# Reshaping a nanobody against a DUF3024 protein

Our target is a bacterial DUF3024 domain-containing protein, with this sequence: MEFNSVQTQQIKQNMRLFTERLYPNGHIPDEFDVQYRTDNNNILIYQKQLVCPCGTPQTIEKQIARLTWSEADDNWQLFYVDNNKWQPYPDCPAGTLSALLKQVLDDKSDRFIFS

Our starting nanobody, numbered sequentially along its chain, is: QVQLQESGGGLVQPGGSLRLSCAASGFPLIFFLMSWVRQAPGKGLEVVSDIRGRGGRTYYADSVRGRFTISRDNAKNTLYLQMNSLKPEDTAVYYCAKAIEYQGEHYIAYRGPGTQVTVSS

Structure prediction before any mutation:
């Protein structure tokens, strides 16, 4: 399943607002480390960093959050990473895209590790 | 622009205390892994302490546990390191860092210019 053009625009708008909370003042560096991609019915939020541990550059991609569109429930569902596996966010795992992105930032259950 | 600026270093006698500050700009530090790292003369970088997450989970190296306390003030976007019971082996340049932990390894994304701490009688 791929997102349609309306969903794609909605995702882009919400993800722009999300990234502005991480880098306020509207000036996002070219090497912004928190990024997202879509994959089927998922939004994957990850942290990407270029590092040089032995003088050789390598890129780290660390998974942070997944938001999954459910056509059956007509809502989004939020997941976090625990032991390299996706787990449902414990308190309010479903809702609108904007509400769940606010939960990633508020993170009252302390499950999203931006590290 | 992402910037980190340390302050509060200096010369102190053994057993003394110092409080380091790190002013962060360009990002809200509460969302990220923030670290104090140090480099003693002739040595590599050592992660001294971390703070991460909304709940402010902390980590301390064994060499400083019980003596150092990491904290943050989200309203001032400032990271702190309270250093008590200082020893000559704590002598180092201390860096504030925005970091990433991956597969058990600690990587520095950004750091400040550092502040010198010297513990000597």
């Amino acid at each position: 399943m791929e997102f349609n053009s309306v969903q794609t625009q909605q995702i882009k708008q919400n993800m722009r607002l999300f990234t502005e909370r991480l880098y306020p003042n509207g000036h996002i560096p070219d090497e912004f480390d928190v990024q997202y991609r879509t994959d089927n019915n998922n939004i994957l939020i990850y942290q990407k960093q270029l590092v040089c541990p032995c003088g050789t550059p390598q890129t780290i991609e660390k998974q942070i959050a997944r938001l999954t569109w459910s056509e059956a429930d007509d809502n989004w569902q939020l997941f976090y990473v625990d032991n390299n596996k996706w787990q449902p966010y414990p308190d309010c795992p479903a809702g609108t895209l904007s509400a769940l992105l606010k939960q990633v930032l508020d993170d009252k259950s302390d499950r999203f590790i931006f590290s | 622009q992402v910037q980190l600026q340390e302050s509060g270093g200096g010369l102190v006698q053994p057993g003394g205390s110092l409080r380091l500050s790190c002013a962060a700009s360009g990002f809200p530090l509460i969302f990220f892994l923030m670290s104090w790292v140090r480099q003693a003369p002739g040595k590599g970088l050592e992660v001294v302490s971390d703070i991460r997450g909304r709940g402010g989970r902390t980590y301390y190296a064994d060499s400083v546990r019980g003596r150092f306390t990491i904290s943050r003030d989200n309203a001032k976007n400032t990271l702190y390191l309270q250093m008590n019971s200082l020893k000559p082996e704590d002598t180092a340049v201390y860096y504030c860092a925005k970091a990433i932990e991956y597969q058990g390894e600690h990587y520095i994304a950004y750091r400040g210019p550092g502040t010198q701490v010297t513990v000597s009688s």

Every structure and every verdict on binding here comes from computation, and none from experiment.

## F27R + F32I + Y102D

We begin with F27R + F32I + Y102D, and predicted binding is far weaker. In the starting nanobody's CDR1 loop, Phe27 rests against target Tyr23, and Phe32 against target Leu22 and Phe114. In CDR3, Tyr102 lies on target Ile60 and Lys62. The mutant cannot be placed reliably on the target. Losing so much aromatic surface is a plausible cause, but we cannot single out one substitution. We keep the starting design.

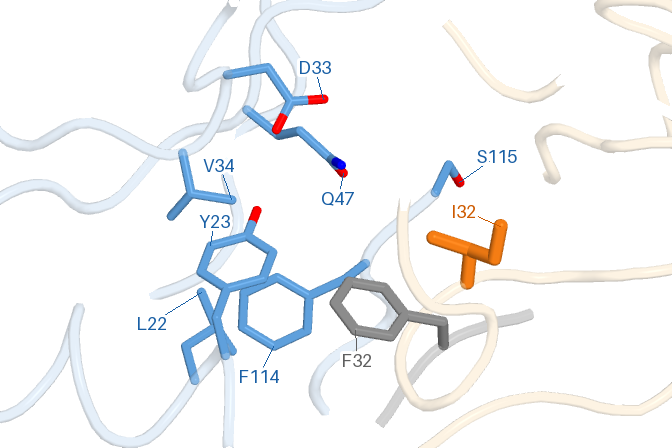
F32I is shown near target Leu22, Tyr23 and Phe114, with the old side chain gray, the new one orange and target residues blue. Only one of the repeated predictions is pictured each time, with dashes for its possible hydrogen bonds; only those that persist from model to model count as bonds in the text.

## G55R

G55R, in CDR2, is predicted to boost binding. Glycine only grazes target Asp110, whereas arginine settles against it, putting a positive charge beside an acidic loop. Its neighbor on the binder, Arg54, gives up packing against target Asp106 and gains a salt bridge to Asp107 and hydrogen bonds to the backbone of Val104 and Phe112. Part of the benefit may therefore come through that neighbor. This becomes the best design so far.

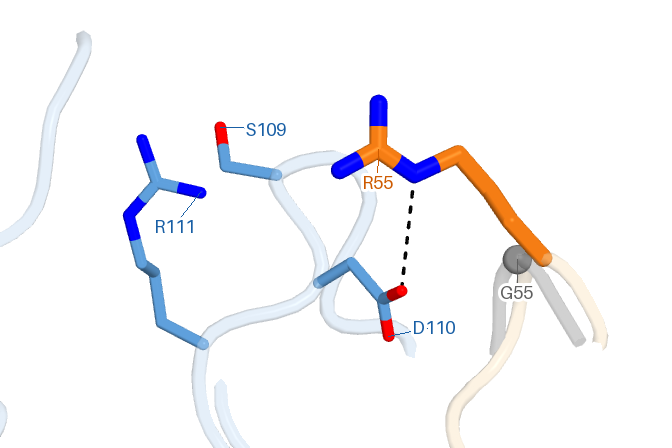
G55R is shown beside target Ser109, Asp110 and Arg111.

## I100M

With I100M, in CDR3, predicted affinity is about the same. Isoleucine sits against target Gln47, Gln49 and Ile60, all on strands, and the terminal Ser115. Methionine keeps those partners and reaches Lys62, while binder Leu33 and Glu101 gain backbone hydrogen bonds to target Phe114 and Ser115. The added contacts bring no clear advantage, so we keep isoleucine.

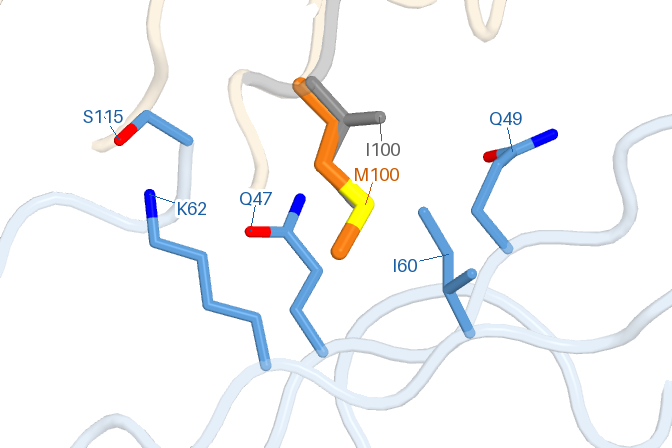
I100M is shown among target Gln47, Gln49, Ile60, Lys62 and Ser115.

## F31S + F32H + A99L

Predicted affinity falls sharply with F31S + F32H + A99L. In the best design so far, Phe31 nestles against target Leu22, Leu105 and Phe114, and shares a backbone hydrogen bond with Phe114. Binder Phe32 meets target Tyr23 and Phe114, while Ala99, in CDR3, just brushes target Ser115. The mutant yields no trustworthy bound arrangement. Polar side chains probably suit this hydrophobic patch poorly, although the bulkier Leu99 could also contribute. We discard all three.

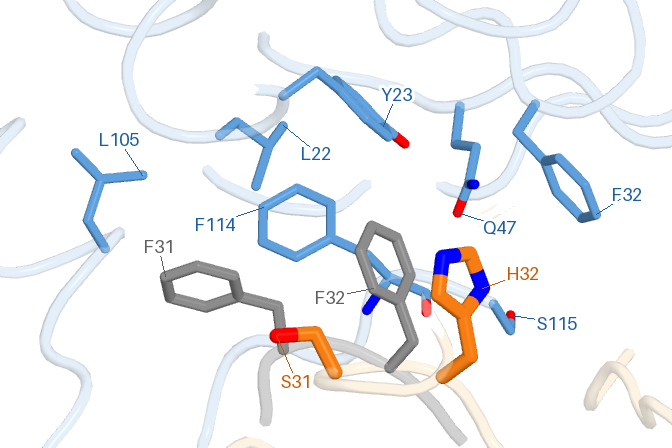
F31S + F32H is shown near target Leu22, Tyr23, Leu105 and Phe114.

## R55H

R55H leaves predicted binding essentially unchanged. Where arginine leans on target Asp110, histidine makes a hydrogen bond to the backbone of target Lys108. Histidine is mostly uncharged at neutral pH, so this CDR2 position does not seem to need a full positive charge, and either way of engaging the loop may serve. Arg55 stays.

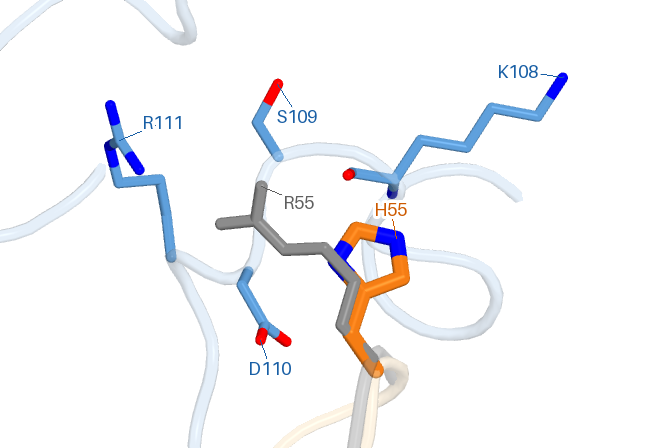
R55H is shown beside the target loop from Lys108 to Arg111.

## R54N

One position over, R54N is predicted to diminish binding. Consider what binder Arg54 does: it hydrogen-bonds to the backbone of target Val104, Leu105 and Phe112, lies against Asp107 in a salt bridge, and uses its own backbone to bond with Asp110. Asparagine replaces all this with packing and hydrogen bonding at target Asp106, probably because it lacks the reach and charge. Binder Phe31 also loses its backbone bond to target Phe114, although Glu101 gains one to target Ser115. We keep arginine.

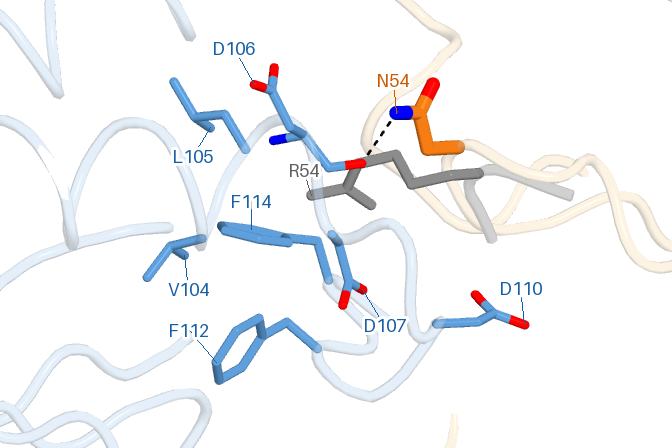
R54N is shown with target Val104, Leu105, Asp106, Asp107 and Phe112.

## R54S

For R54S, predicted affinity is lower. Serine's only remaining link is a hydrogen bond to the backbone of target Asp106. The effects extend to CDR1, where Phe27 loses contact with target Tyr23 and Phe31 loses its backbone bond to target Phe114. A small polar group apparently cannot stand in for arginine, and we set this mutant aside.

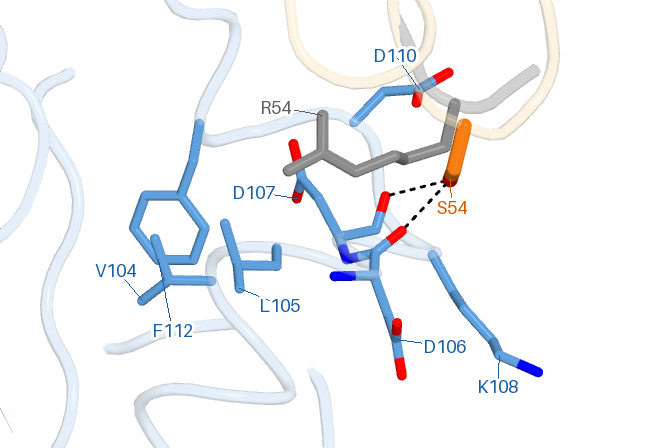
R54S is shown with target Val104 through Lys108, Asp110 and Phe112.

## R54L

With R54L, predicted binding is weaker. Leucine touches target Asp106, but its side chain can form neither hydrogen bonds nor a salt bridge. Binder Arg55 shifts from target Asp110 to Lys108, and again Phe31 loses its backbone bond while Glu101 gains one. Taken together, asparagine, serine and leucine suggest that this site favors a long, positively charged hydrogen-bond donor. Arg54 remains.

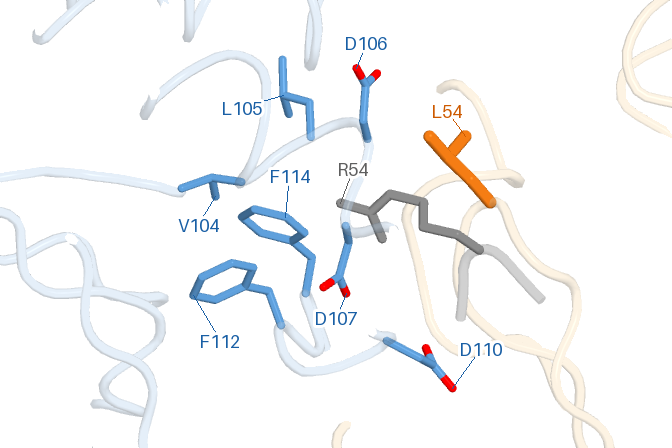
R54L is shown with target Leu105, Asp106, Asp107, Asp110 and Phe112.

## R57S

R57S, also in CDR2, makes little difference to predicted affinity. Arginine forms a salt bridge with target Asp110, which serine hardly reaches. Notice the contrast with position 54: a lone salt bridge can be dispensable, perhaps because it gains little over leaving both charges in water. The best design so far is unchanged.

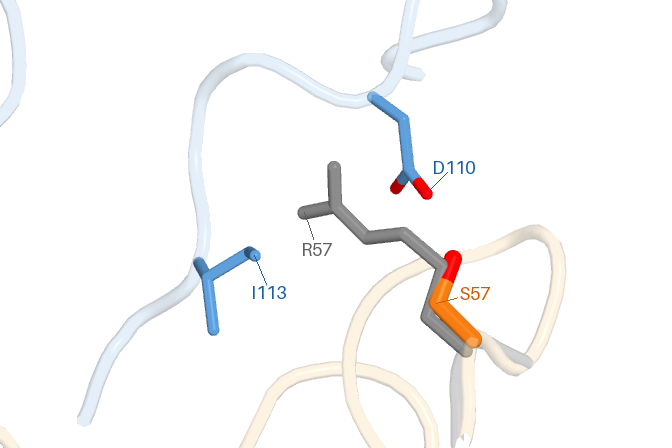
R57S is shown near target Asp110 and Ile113.

## P28A

Predicted affinity rises with P28A, in CDR1. Proline rests against target Leu22, whereas alanine makes a backbone-to-backbone hydrogen bond with it. Alanine has the amide hydrogen that proline lacks and allows more backbone freedom, either of which may help the loop settle. Binder Phe32 now reaches target Val34, and Leu33 and Glu101 gain backbone bonds to target Phe114 and Ser115, respectively. We carry Ala28 forward alongside Arg55.

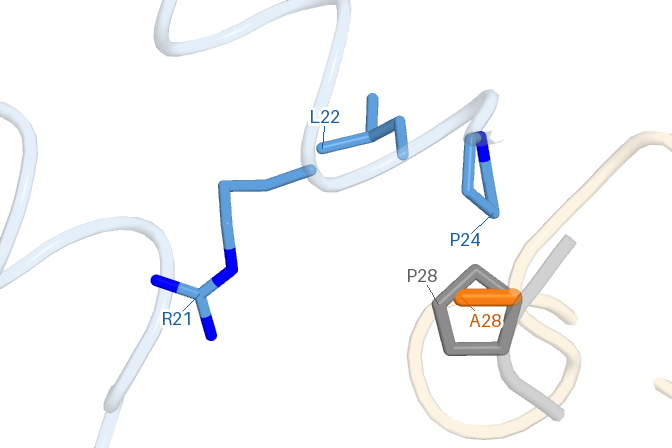
P28A is shown beside target Arg21, Leu22 and Pro24.

## F32L

F32L is predicted to diminish binding greatly. The binder's Phe32 ring sits among target Leu22, Tyr23, Val34 and Phe114, and with leucine no dependable complex emerges. Here we have a CDR1 phenylalanine changed on its own. Leucine is hydrophobic too, so the site probably depends on the size and flat shape of the ring. We retain phenylalanine.

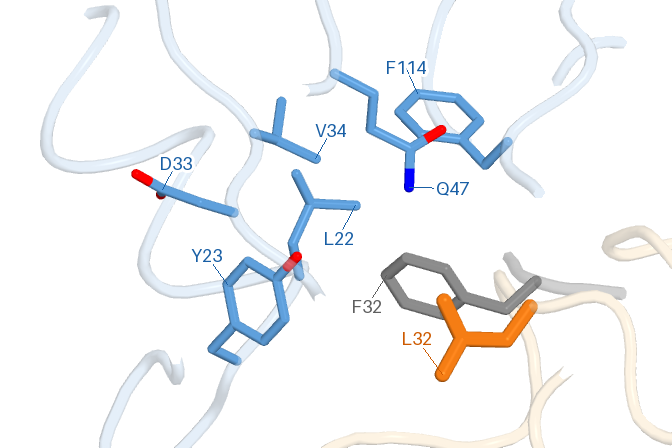
F32L is shown among target Leu22, Tyr23, Val34 and Phe114.

## R57K + A99S + E101Y

Predicted binding holds roughly steady with R57K + A99S + E101Y. Lysine at 57 drops the salt bridge to target Asp110, and serine at 99, like alanine, only skims target Ser115. Tyrosine at 101 preserves glutamate's hydrogen bonds to target Lys62 and Ser115. Those bonds use the CDR3 backbone, which may explain why such a different side chain is tolerated. We do not adopt this mutant.

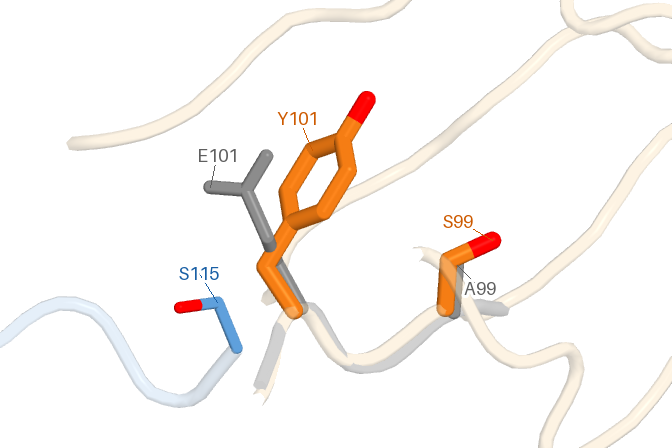
A99S + E101Y is shown beside target Ser115.

## A99S + I100F + E105Q

With A99S + I100F + E105Q, all in CDR3, predicted binding is stronger. Phe100 meets the same target residues as isoleucine: Gln47, Gln49, Ile60, Lys62 and Ser115. Position 99 stays at the fringe of target Ser115, and neither residue at 105 makes lasting contact. Binder Tyr107 and Ala109 actually lose contact with target Pro53 and Gln49, respectively.

The contacts alone do not explain the gain. A broad ring may cover the strands more fully, but no mutant isolates that substitution. All three enter the best design so far.

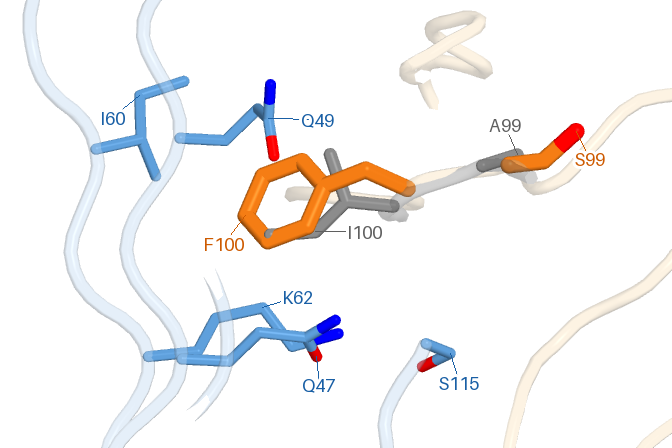
A99S + I100F is shown with target Gln47, Gln49, Ile60, Lys62 and Ser115.

## F32M

Back in CDR1, predicted affinity falls with F32M. Methionine keeps the ring's contacts with target Tyr23 and Phe114 but loses Leu22 and Val34. Binder Glu101 also loses its backbone bond to target Ser115. A flexible chain may adapt better than branched leucine, yet still fill the site less well than phenylalanine, which we keep.

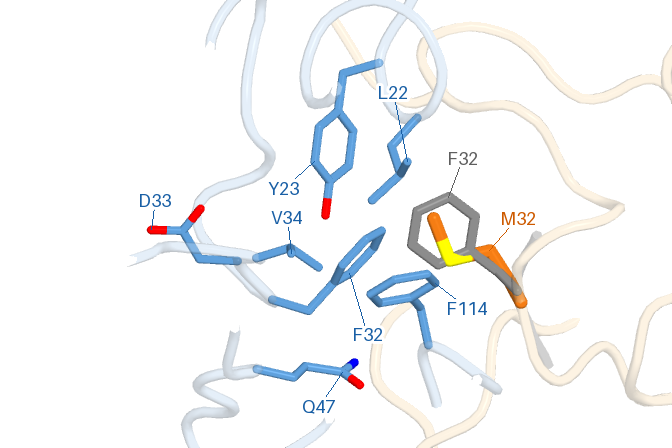
F32M is shown among target Leu22, Tyr23, Val34 and Phe114.

## R57K

On its own, R57K leaves predicted affinity much as it was. In the best design so far, Arg57 has only a glancing contact with target Ile113, and lysine finds no consistent partner. Binder Arg55 gains a hydrogen bond from its backbone to target Asp110, without evident benefit. As with serine, position 57 seems to contribute little, and we leave it as arginine.

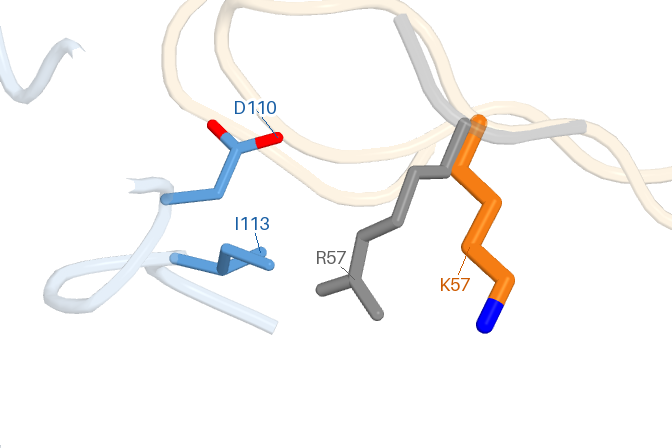
R57K is shown near target Asp110 and Ile113.

## F32Y + R57M + Y110A

For F32Y + R57M + Y110A, predicted binding is weaker. Binder Tyr32 hydrogen-bonds to target Tyr23 and Asp33 and lies against Asp33 and Phe114, but gives up phenylalanine's packing with Leu22, Tyr23 and Val34. Met57 in CDR2 and Ala110 in CDR3 lose only marginal contacts, with target Ile113 and Pro29. The hydroxyl may draw the ring away from its hydrophobic seat, although we cannot separate the three effects. We keep none of them.

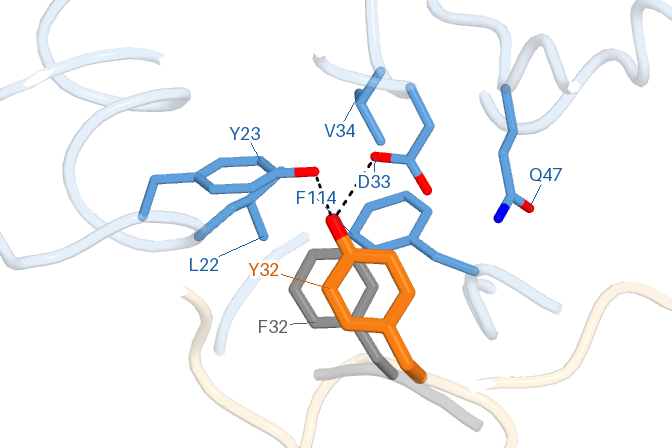
F32Y is shown with target Leu22, Tyr23, Asp33, Val34 and Phe114.

## P28A + G55R + A99S + I100F + E105Q

Our best design overall carries these five substitutions. Its predicted affinity is far higher than that of the starting nanobody, and its interface is modelled with confidence.

Here is its sequence: QVQLQESGGGLVQPGGSLRLSCAASGFALIFFLMSWVRQAPGKGLEVVSDIRGRRGRTYYADSVRGRFTISRDNAKNTLYLQMNSLKPEDTAVYYCAKSFEYQGQHYIAYRGPGTQVTVSS

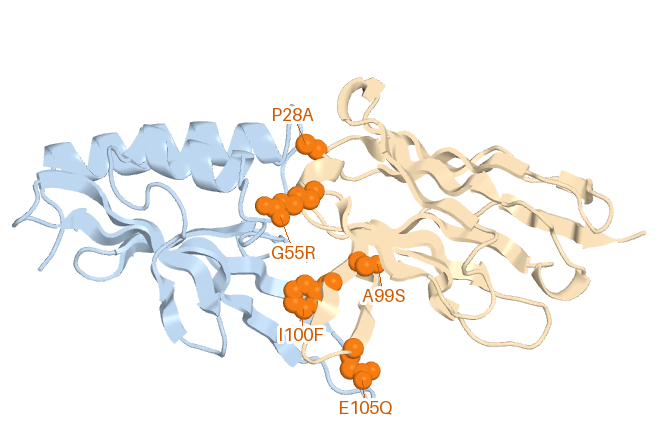
The whole final complex is shown with the target pale blue, the binder pale orange and the side chains that differ from the start as orange spheres.

So what does this target want from a binder? In CDR1, the predictions favor phenylalanines at 31 and 32, covering the hydrophobic patch of target Leu22, Tyr23, Val34, Leu105 and Phe114. The evidence is firmest at 32, since 31 never changes alone. They also favor alanine over proline at 28, with a backbone hydrogen bond to target Leu22.

In CDR2, they favor arginine at 54, linking target Asp107 and the nearby backbone, and arginine or histidine over glycine at 55. Position 57 is tolerant. In CDR3, they favor a sizable hydrophobic side chain at 100 against the target's strands, with phenylalanine doing best in the company of Ser99 and Gln105. The binder's backbone at 31, 33 and 101 holds the target's terminal Phe114 and Ser115.

The predictions argue against shorter, uncharged residues at 54 and against trading the ring at 32 for an aliphatic chain. With less certainty, they also argue against bringing polar groups into the CDR1 aromatic cluster.